# An antibody Fv against a Pirellulaceae acetyltransferase

The target is an acetyltransferase from Pirellulaceae, possibly a single domain of it.

Target sequence: MMARQHCHMVNTTEPRAAKLRCSILKELFGSGGDSVWLEPPFRCDNGTNIYLGEKVYFNFDCVILDVCEVRIGNKVFIAPGVHIYAATHPLDAN

Starting Fv: VH: EVQLLESGGGLVQPGGSLRLSCAASGFTVGDDKLSWVRQAPGKGLEWVSAIIAIWDSTYYADSVKGRFTISRDNSKNTLYLQMNSLRAEDTAVYYCAKLSGDYNYWGQGTLVTVSS VL: DIQMTQSPSSLSASVGDRVTITCRASQSISSAVNWYQQKPGKAPKLLIYAASNLQSGVPSRFSGSGSGTDFTLTISSLQPEDFATYYCQQNYSPFSLTFGQGTKVEIK

Here is the predicted structure of the unmutated complex.
Amino acid sequence: MMARQHCHMVNTTEPRAAKLRCSILKELFGSGGDSVWLEPPFRCDNGTNIYLGEKVYFNFDCVILDVCEVRIGNKVFIAPGVHIYAATHPLDAN
Amino acid sequence: EVQLLESGGGLVQPGGSLRLSCAASGFTVGDDKLSWVRQAPGKGLEWVSAIIAIWDSTYYADSVKGRFTISRDNSKNTLYLQMNSLRAEDTAVYYCAKLSGDYNYWGQGTLVTVSS
Amino acid sequence: DIQMTQSPSSLSASVGDRVTITCRASQSISSAVNWYQQKPGKAPKLLIYAASNLQSGVPSRFSGSGSGTDFTLTISSLQPEDFATYYCQQNYSPFSLTFGQGTKVEIK
């Protein structure tokens, strides 16, 4: 699973490897990974269902379970330990 | 190995200007988040300014906003603090710092004295 | 702005004593607190990050606890080299990193 591998690499980057962490985040997210600042650790299910605006800041210990799409706007500061659960699909009324 | 080396401190008159430099090694300033923190003699630590370099975004404490400017020169891997309209209360040791998560690096500090 | 109120401002203790320093945030900040030790003429040194995680190379007599608004640094058995000033610092707000006023620990 690509997201698990990418999150592991982000979470184990050396202090001086901010450039490496940034390059991994560009591949992880569905969009906006080229301008995100993220403090490890971070976990997500897919990553590709996460769409970020510009200059999003993640503090440490964030988790996003992106089973469904998650869209985050521009210049959002996400507090430490925030969990976002993009829940299962709505039940079909049929 | 991450190192931060401040320079440019000295004696300056009130109303004067001074530019501090922080030469960085072991990481790239243009990819990182860096701060200036100061400490007046016998006093506590005070955060002054920060830059998130990949955003080209700068942040300032209210006590220095409009007078101080944080910047960098990526070709020299160096962070700057331009200090204008200096006041006696700006007298302090100024530290350059990398304060990301559990990674925490400080320079040795450079003394700025603002006195007639 | 998030204010960090640290107490006591100073204390005196004997070698071997248990020392406790507290820090209160003006709003809930989760576990976004660092603790620093600073000796005269030196830059601060990180002891504890994220409220309770001991930094590599820091002696195990140092510990941190708390979440929300109330945080504690504990030195379980004070040593002569622990003479220093201690600061808490919030990093909940990434653009305004406030410090406590400091606690000077004196060994008697």

All structures and outcomes here come from computation rather than experiment. Heavy- and light-chain residues carry the prefixes H: and L:, target residues carry none, and numbering is sequential along each chain.

The starting design sits mostly on loops, with one edge against a helix. At that edge, H:Phe27 lies on Arg16, H:Asp31 on Lys19, and CDR-H3 on Pro15. In the middle, H:Lys33 packs against Trp37, forms a salt bridge with Glu39 and hydrogen-bonds to Tyr57, while H:Trp55 spreads across Trp37, Lys55, Val56, Tyr57 and Phe77. The light chain covers Phe60, Phe77, Ala79 and Pro80, and its CDR-L3 backbone hydrogen-bonds to Asn59.

Each round mutates the template, meaning the best design so far, and is compared with it.

## Around the rim of the site

Round 1 combines H:Asp32→Asn + H:Tyr103→Arg + L:Pro94→Val, and the predicted effect is strongly negative. In the template, H:Asp32 grazes Ala18 and Trp37, H:Tyr103 rests on Pro15 and hydrogen-bonds to the Thr13 backbone, and L:Pro94 lies against Tyr57 and Phe77. The mutant cannot be placed reliably on the target, so there are no new contacts to read and no single mutation to blame.

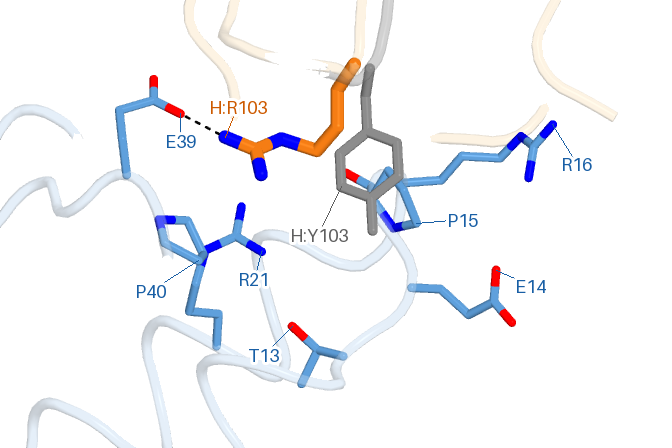
H:Tyr103→Arg near Thr13, Pro15 and Arg16, with the old side chain gray, the new one orange and target residues blue. Only one of the repeated predictions is pictured each time, with dashes for its possible hydrogen bonds; the discussion ignores those that don't recur across predictions.

In round 2, H:Ser57→Asp leaves predicted affinity about the same. This CDR-H2 serine only brushes Lys55, whereas aspartate forms a salt bridge with it. An exposed ion pair often earns little more than it costs in lost hydration, which may be the case here.

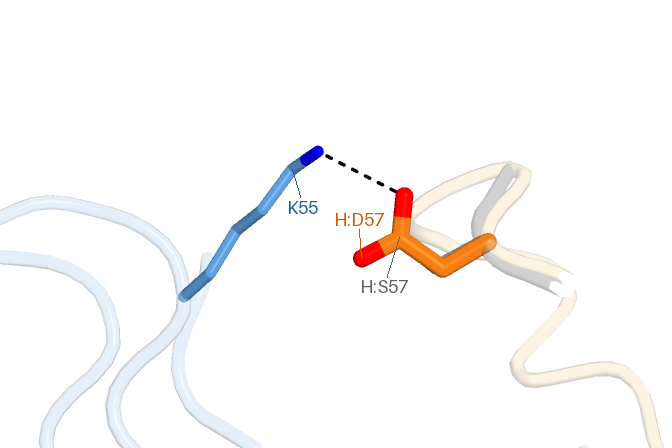
H:Ser57→Asp beside Lys55.

Round 3, L:Phe95→Tyr, is neutral in silico. Either ring packs on Phe77 from CDR-L3, and the added hydroxyl finds no target partner. Elsewhere, H:Val2 reaches Arg16 and H:Trp55 slips off Phe77.

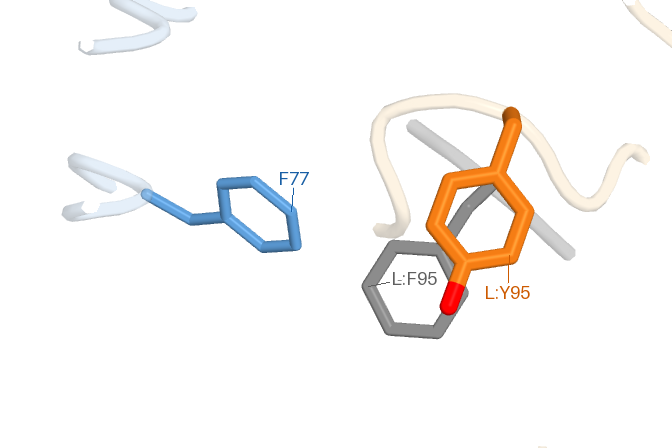
L:Phe95→Tyr beside Phe77.

H:Asp31→Ile, in round 4, makes no appreciable predicted difference. The aspartate in CDR-H1 packs on Lys19, and isoleucine adds Ala18, its neighbor in the helix. However, H:Ile54 leaves Trp37 and H:Lys98 loses its hydrogen bond to the Pro15 backbone, which may cancel the gain. The starting design remains the template.

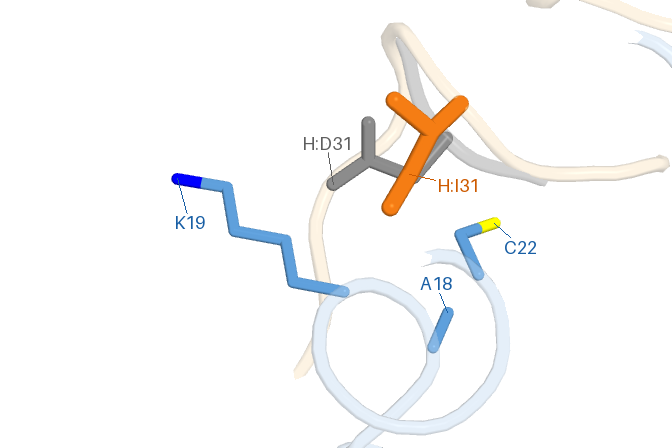
H:Asp31→Ile with Ala18, Lys19 and Cys22.

## The Phe77 patch and its surroundings

With H:Lys98→Trp + L:Pro94→Ile + L:Phe95→Trp, round 5 underperforms in silico. The new light-chain residues keep the old partners: Tyr57 and Phe77 for L:Ile94, Phe77 for L:Trp95. In CDR-H3, the tryptophan trades the lysine's hydrogen bond to the Pro15 backbone for packing on Arg16. H:Asp31 gains a salt bridge with Lys19 and H:Ile52 reaches Trp37, so the contacts offer no clear explanation for the decline.

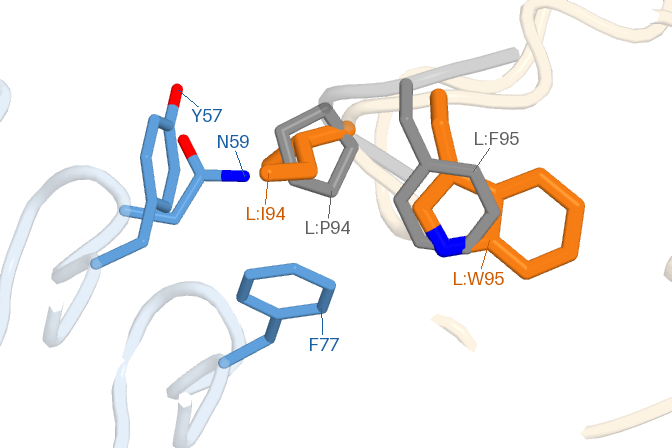
L:Pro94→Ile + L:Phe95→Trp with Tyr57, Asn59 and Phe77.

Round 6 tries L:Phe95→Ile alone, and predicted affinity holds steady. Isoleucine packs on Phe77 as phenylalanine does, suggesting that this contact needs a hydrophobic surface but no aromatic ring.

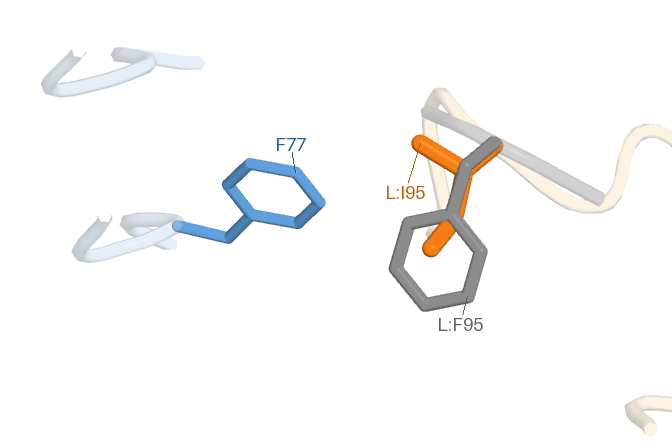
L:Phe95→Ile beside Phe77.

The predicted effect of H:Tyr59→Phe in round 7 is negligible. The CDR-H2 tyrosine just skims Phe77, and phenylalanine makes no lasting target contact. The hydroxyl apparently contributes little.

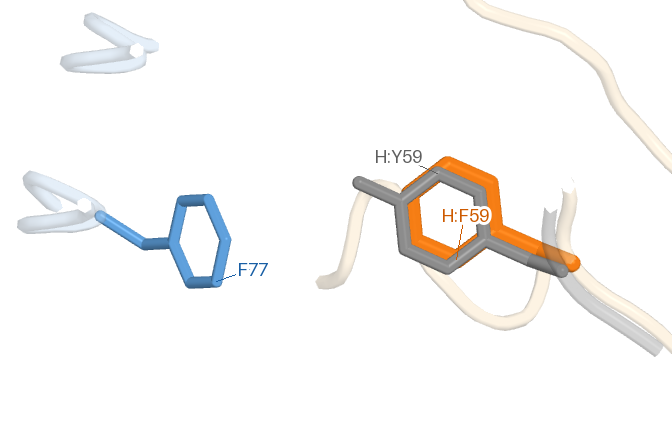
H:Tyr59→Phe near Phe77.

In round 8, L:Ser30→Glu performs on a par with the template in silico. Both side chains sit in CDR-L1 at the fringe of Pro80, which offers a carboxylate nothing to pair with. H:Trp55 loses Phe77 again, at no evident cost.

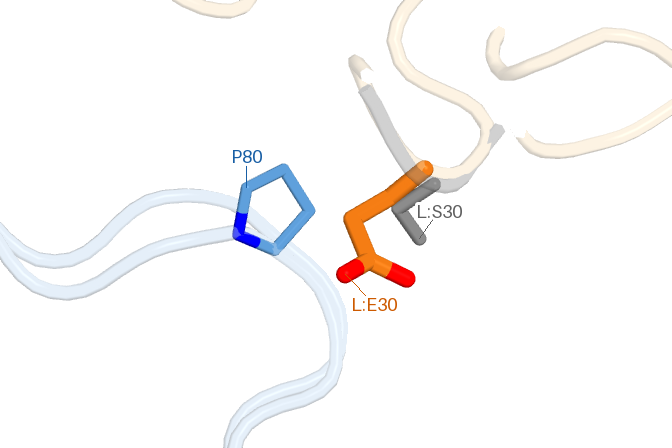
L:Ser30→Glu near Pro80.

For round 9, H:Asp32→Trp + H:Ser100→Asp + L:Phe95→Met, predicted affinity is lower. The tryptophan exchanges a faint touch on Ala18 and Trp37 for packing and a hydrogen bond with Pro15, while H:Lys98 loses its own bond to that backbone. H:Ser100 only grazes Trp37 and Glu39, but aspartate puts a negative charge close to Glu39. The methionine fails to hold Phe77. Charge repulsion and lost packing are both plausible causes, and this round cannot separate them.

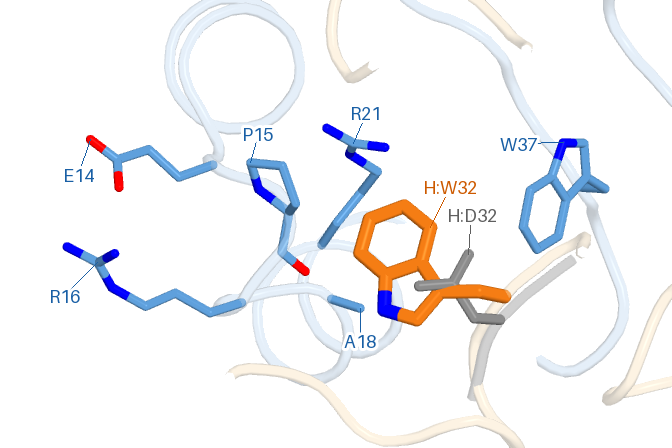
H:Asp32→Trp among Pro15, Arg16, Ala18 and Trp37.

Round 10, L:Asn91→Leu, leaves the prediction essentially unchanged. This residue hydrogen-bonds to Asn59 through its backbone, so leucine can keep the bond. H:Val2 picks up Arg16, but the starting design is still the template.

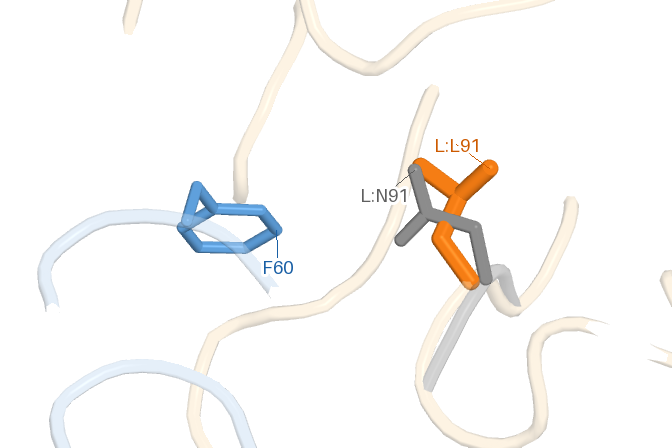
L:Asn91→Leu near Phe60.

## The loops around Trp37 and Glu39

Round 11 makes H:Trp55→Gln, and the predicted effect is positive. The CDR-H2 tryptophan covers Trp37, Lys55, Val56, Tyr57 and Phe77, and hydrogen-bonds to the Ser35 backbone. Glutamine keeps that bond, the packing on Lys55 and the bond from its own backbone to Lys55, and adds hydrogen bonds to the backbones of Lys55 and Val56. Next door, H:Ile54 moves from Trp37 to Cys22 as H:Ile52 takes up Trp37. The exposed main chain here seems better served by a slim amide than by a broad ring. This mutant becomes the template.

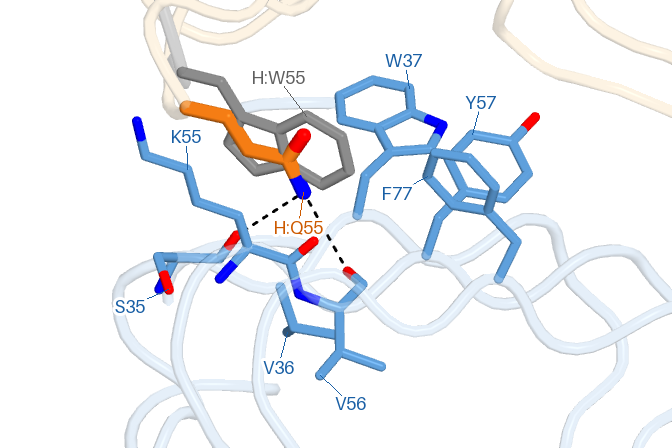
H:Trp55→Gln among Ser35, Trp37, Lys55, Val56 and Tyr57.

H:Gly26→Ser + H:Gly101→Val + H:Tyr105→Trp, in round 12, outperforms the new template in silico. H:Ser26 is as marginal to Arg16 as the glycine was. In CDR-H3, H:Gly101 hardly reaches Glu39, whereas valine packs on both Glu39 and Phe60. H:Tyr105 has no stable contact in this template, but tryptophan lies on Arg16, whose guanidinium group suits an aromatic face. The added packing probably explains the gain, though neither mutation can be credited alone. All three are carried forward.

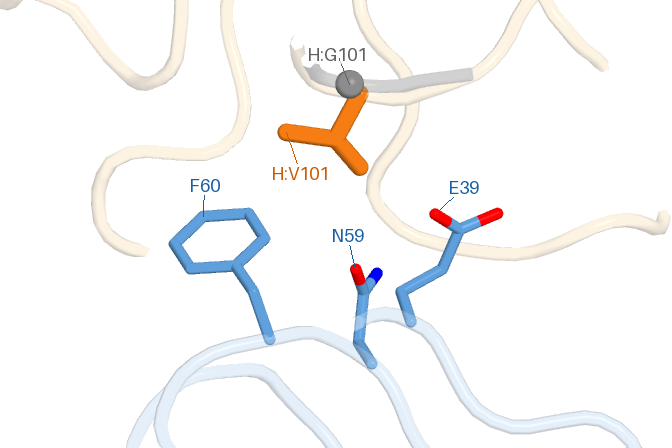
H:Gly101→Val with Glu39, Asn59 and Phe60.

Predicted affinity falls in round 13 with H:Phe27→Gln + H:Ser57→Trp + H:Val101→Gln. H:Gln27 gives up the ring's contact with Arg16, and H:Gln101 keeps Phe60 but loses Glu39. Where serine only brushes Lys55, H:Trp57 covers it along with Ser35, Val36 and Trp37. That bulk may disturb H:Gln55, which loses its hydrogen bond to Ser35 and its backbone's bond to Lys55, gaining a bond to the Asp34 backbone. The wider coverage apparently does not repay these losses.

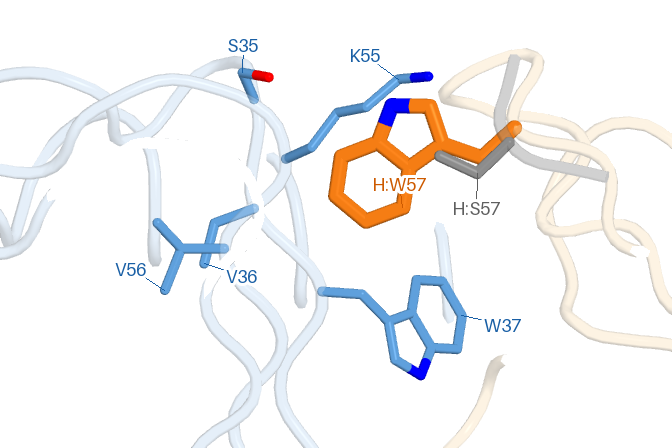
H:Ser57→Trp against Ser35, Val36, Trp37 and Lys55.

Round 14, H:Ile52→Pro, underperforms badly in silico. Isoleucine packs on Trp37 and Tyr57, and proline holds neither. The damage spreads: H:Lys33 loses its salt bridge, H:Asp102 comes close to the like-charged Glu39, and H:Phe27 and H:Asp32 leave Arg16 and Ala18. Proline probably distorts CDR-H2 as well as removing a central hydrophobic contact.

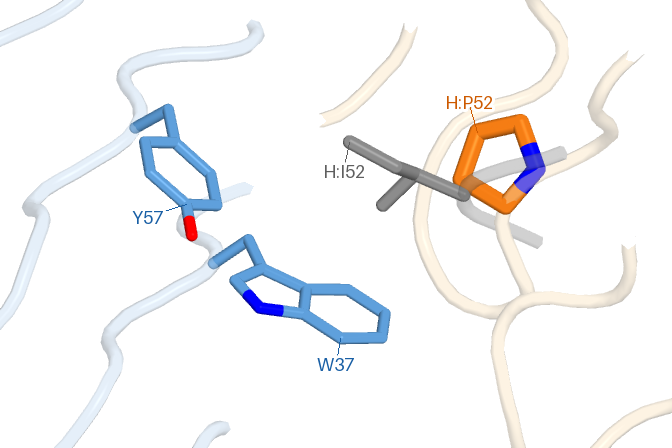
H:Ile52→Pro beside Trp37 and Tyr57.

Round 15 restores the original residue with H:Gln55→Trp, and the predicted effect is negative. The ring regains Trp37, Val56 and Tyr57, but the hydrogen bond to the Val56 backbone disappears. So do the contacts of H:Ile52 with Trp37, H:Ile54 with Cys22 and H:Asp32 with Ala18. This agrees with round 11 and suggests that glutamine helps partly by letting its neighbors settle, so H:Gln55 stays.

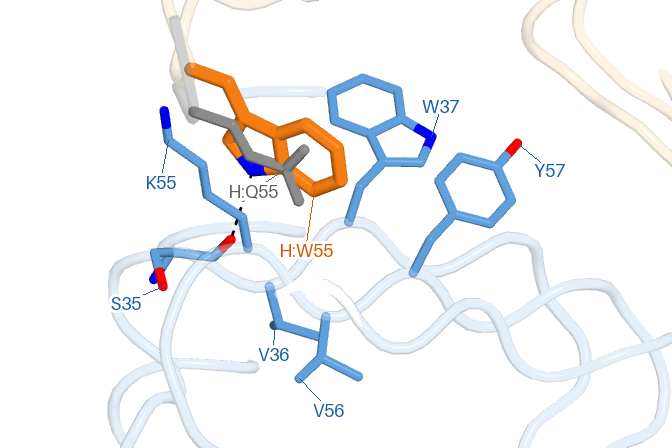
H:Gln55→Trp among Ser35, Trp37, Lys55, Val56 and Tyr57.

After H:Lys33→Trp + L:Ser30→Ile + L:Pro94→Ile in round 16, predicted affinity is much lower. Tryptophan packs on Trp37, Glu39 and Tyr57 but replaces neither the lysine's salt bridge nor its hydrogen bond, and H:Asp102 again approaches Glu39. L:Ile30 only grazes Pro80, on which the serine packs in this template. L:Ile94 keeps Tyr57 and Phe77, but the L:Tyr92 backbone loses its bond to Asn59. Leaving Glu39 without a countercharge is a likely contributor, although the lysine is never changed alone.

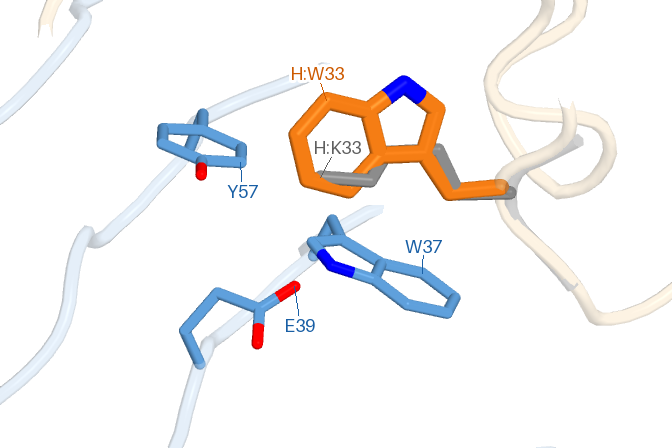
H:Lys33→Trp with Trp37, Glu39 and Tyr57.

## The helix and the Pro15–Arg16 edge

In round 17, H:Asp31→Val raises predicted affinity. Aspartate packs only on Lys19, while valine fits against Ala18, Lys19 and Cys22 on one face of the helix. H:Thr28 joins it on Lys19, and the framework residue H:Gln3 packs on and hydrogen-bonds to Arg16, though L:Ser30 leaves Pro80. Isoleucine was neutral here in round 4 and did not engage Cys22. Valine's smaller size may fit better, but the template has also changed since then. The valine is carried forward.

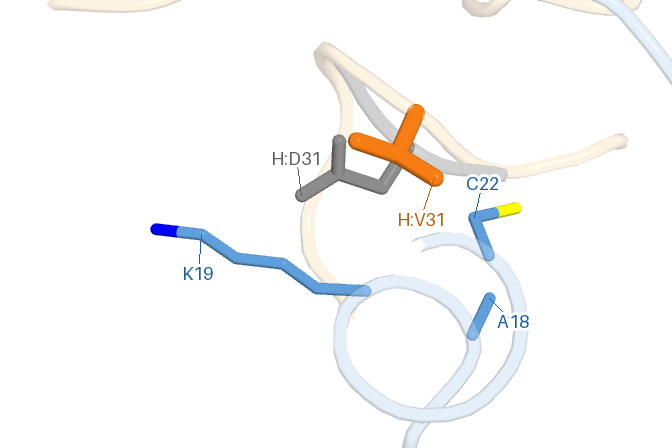
H:Asp31→Val against Ala18, Lys19 and Cys22.

Round 18, H:Phe27→Ile + H:Ser57→Gly + H:Tyr103→Phe, underperforms in silico. H:Phe103 rests on Pro15 as the tyrosine does, and H:Gly57 loses only a faint touch on Lys55. H:Ile27, however, scarcely reaches Arg16, on which phenylalanine packs, and H:Gln3 loses its hold on that arginine too. Weaker coverage of Arg16 is the likeliest cause, though it is not isolated.

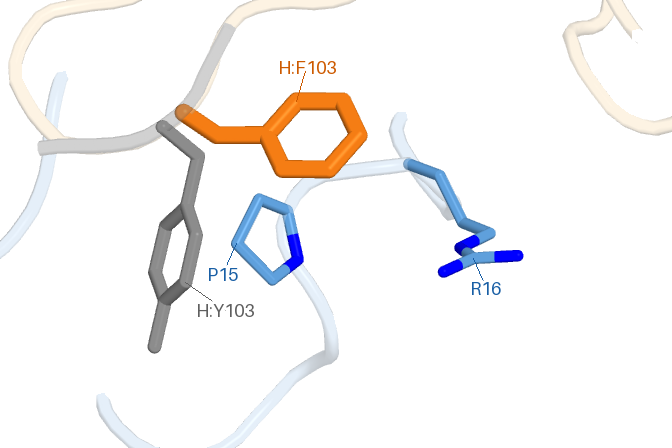
H:Tyr103→Phe beside Pro15 and Arg16.

## What this target wants

The best design is the round 17 template, carrying H:Gly26→Ser + H:Asp31→Val + H:Trp55→Gln + H:Gly101→Val + H:Tyr105→Trp with an unchanged light chain. Its interface is modelled with confidence, and it far outperforms the start in silico.

Final Fv: VH: EVQLLESGGGLVQPGGSLRLSCAASSFTVGVDKLSWVRQAPGKGLEWVSAIIAIQDSTYYADSVKGRFTISRDNSKNTLYLQMNSLRAEDTAVYYCAKLSVDYNWWGQGTLVTVSS VL: DIQMTQSPSSLSASVGDRVTITCRASQSISSAVNWYQQKPGKAPKLLIYAASNLQSGVPSRFSGSGSGTDFTLTISSLQPEDFATYYCQQNYSPFSLTFGQGTKVEIK

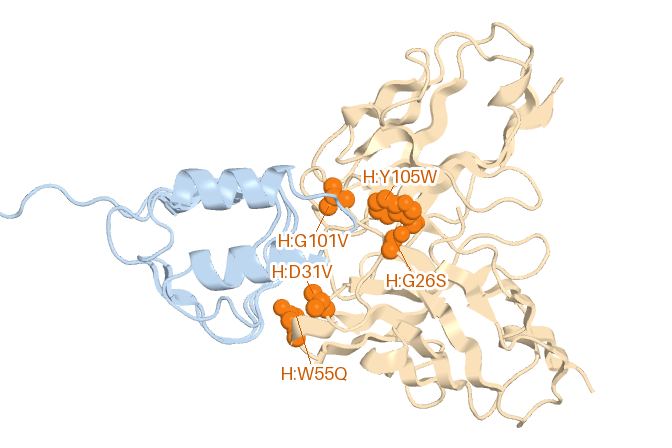
The final complex, with the target pale blue, the binder pale orange and side chains that differ from the start as orange spheres.

At the center, the predictions favor a branched hydrophobe, H:Ile52, on Trp37 and Tyr57, and an amide, H:Gln55, against the backbones of Ser35, Lys55 and Val56. A small hydrophobe, H:Val31, suits the helix. These have support from single mutations. Combined mutations suggest keeping the positive charge of H:Lys33 opposite Glu39, compact packing from H:Val101 on Glu39 and Phe60, and aromatic rings at H:Phe27, H:Tyr103 and H:Trp105 around Pro15 and Arg16.

The light chain supplies backbone hydrogen bonds to Asn59 and hydrophobic cover for Phe60, Phe77 and Pro80. It tolerates some substitution, with phenylalanine, tyrosine and isoleucine serving about equally at L:95, though every design that replaced L:Pro94 alongside other mutations fared worse.

The predictions argue against proline at H:52 and tryptophan at H:55 and, less directly, against acidic side chains near Glu39 or uncovering Arg16. Extra bulk or a salt bridge at the rim does not by itself promise higher predicted affinity. The favored changes fit the local surface while leaving the central contacts in place.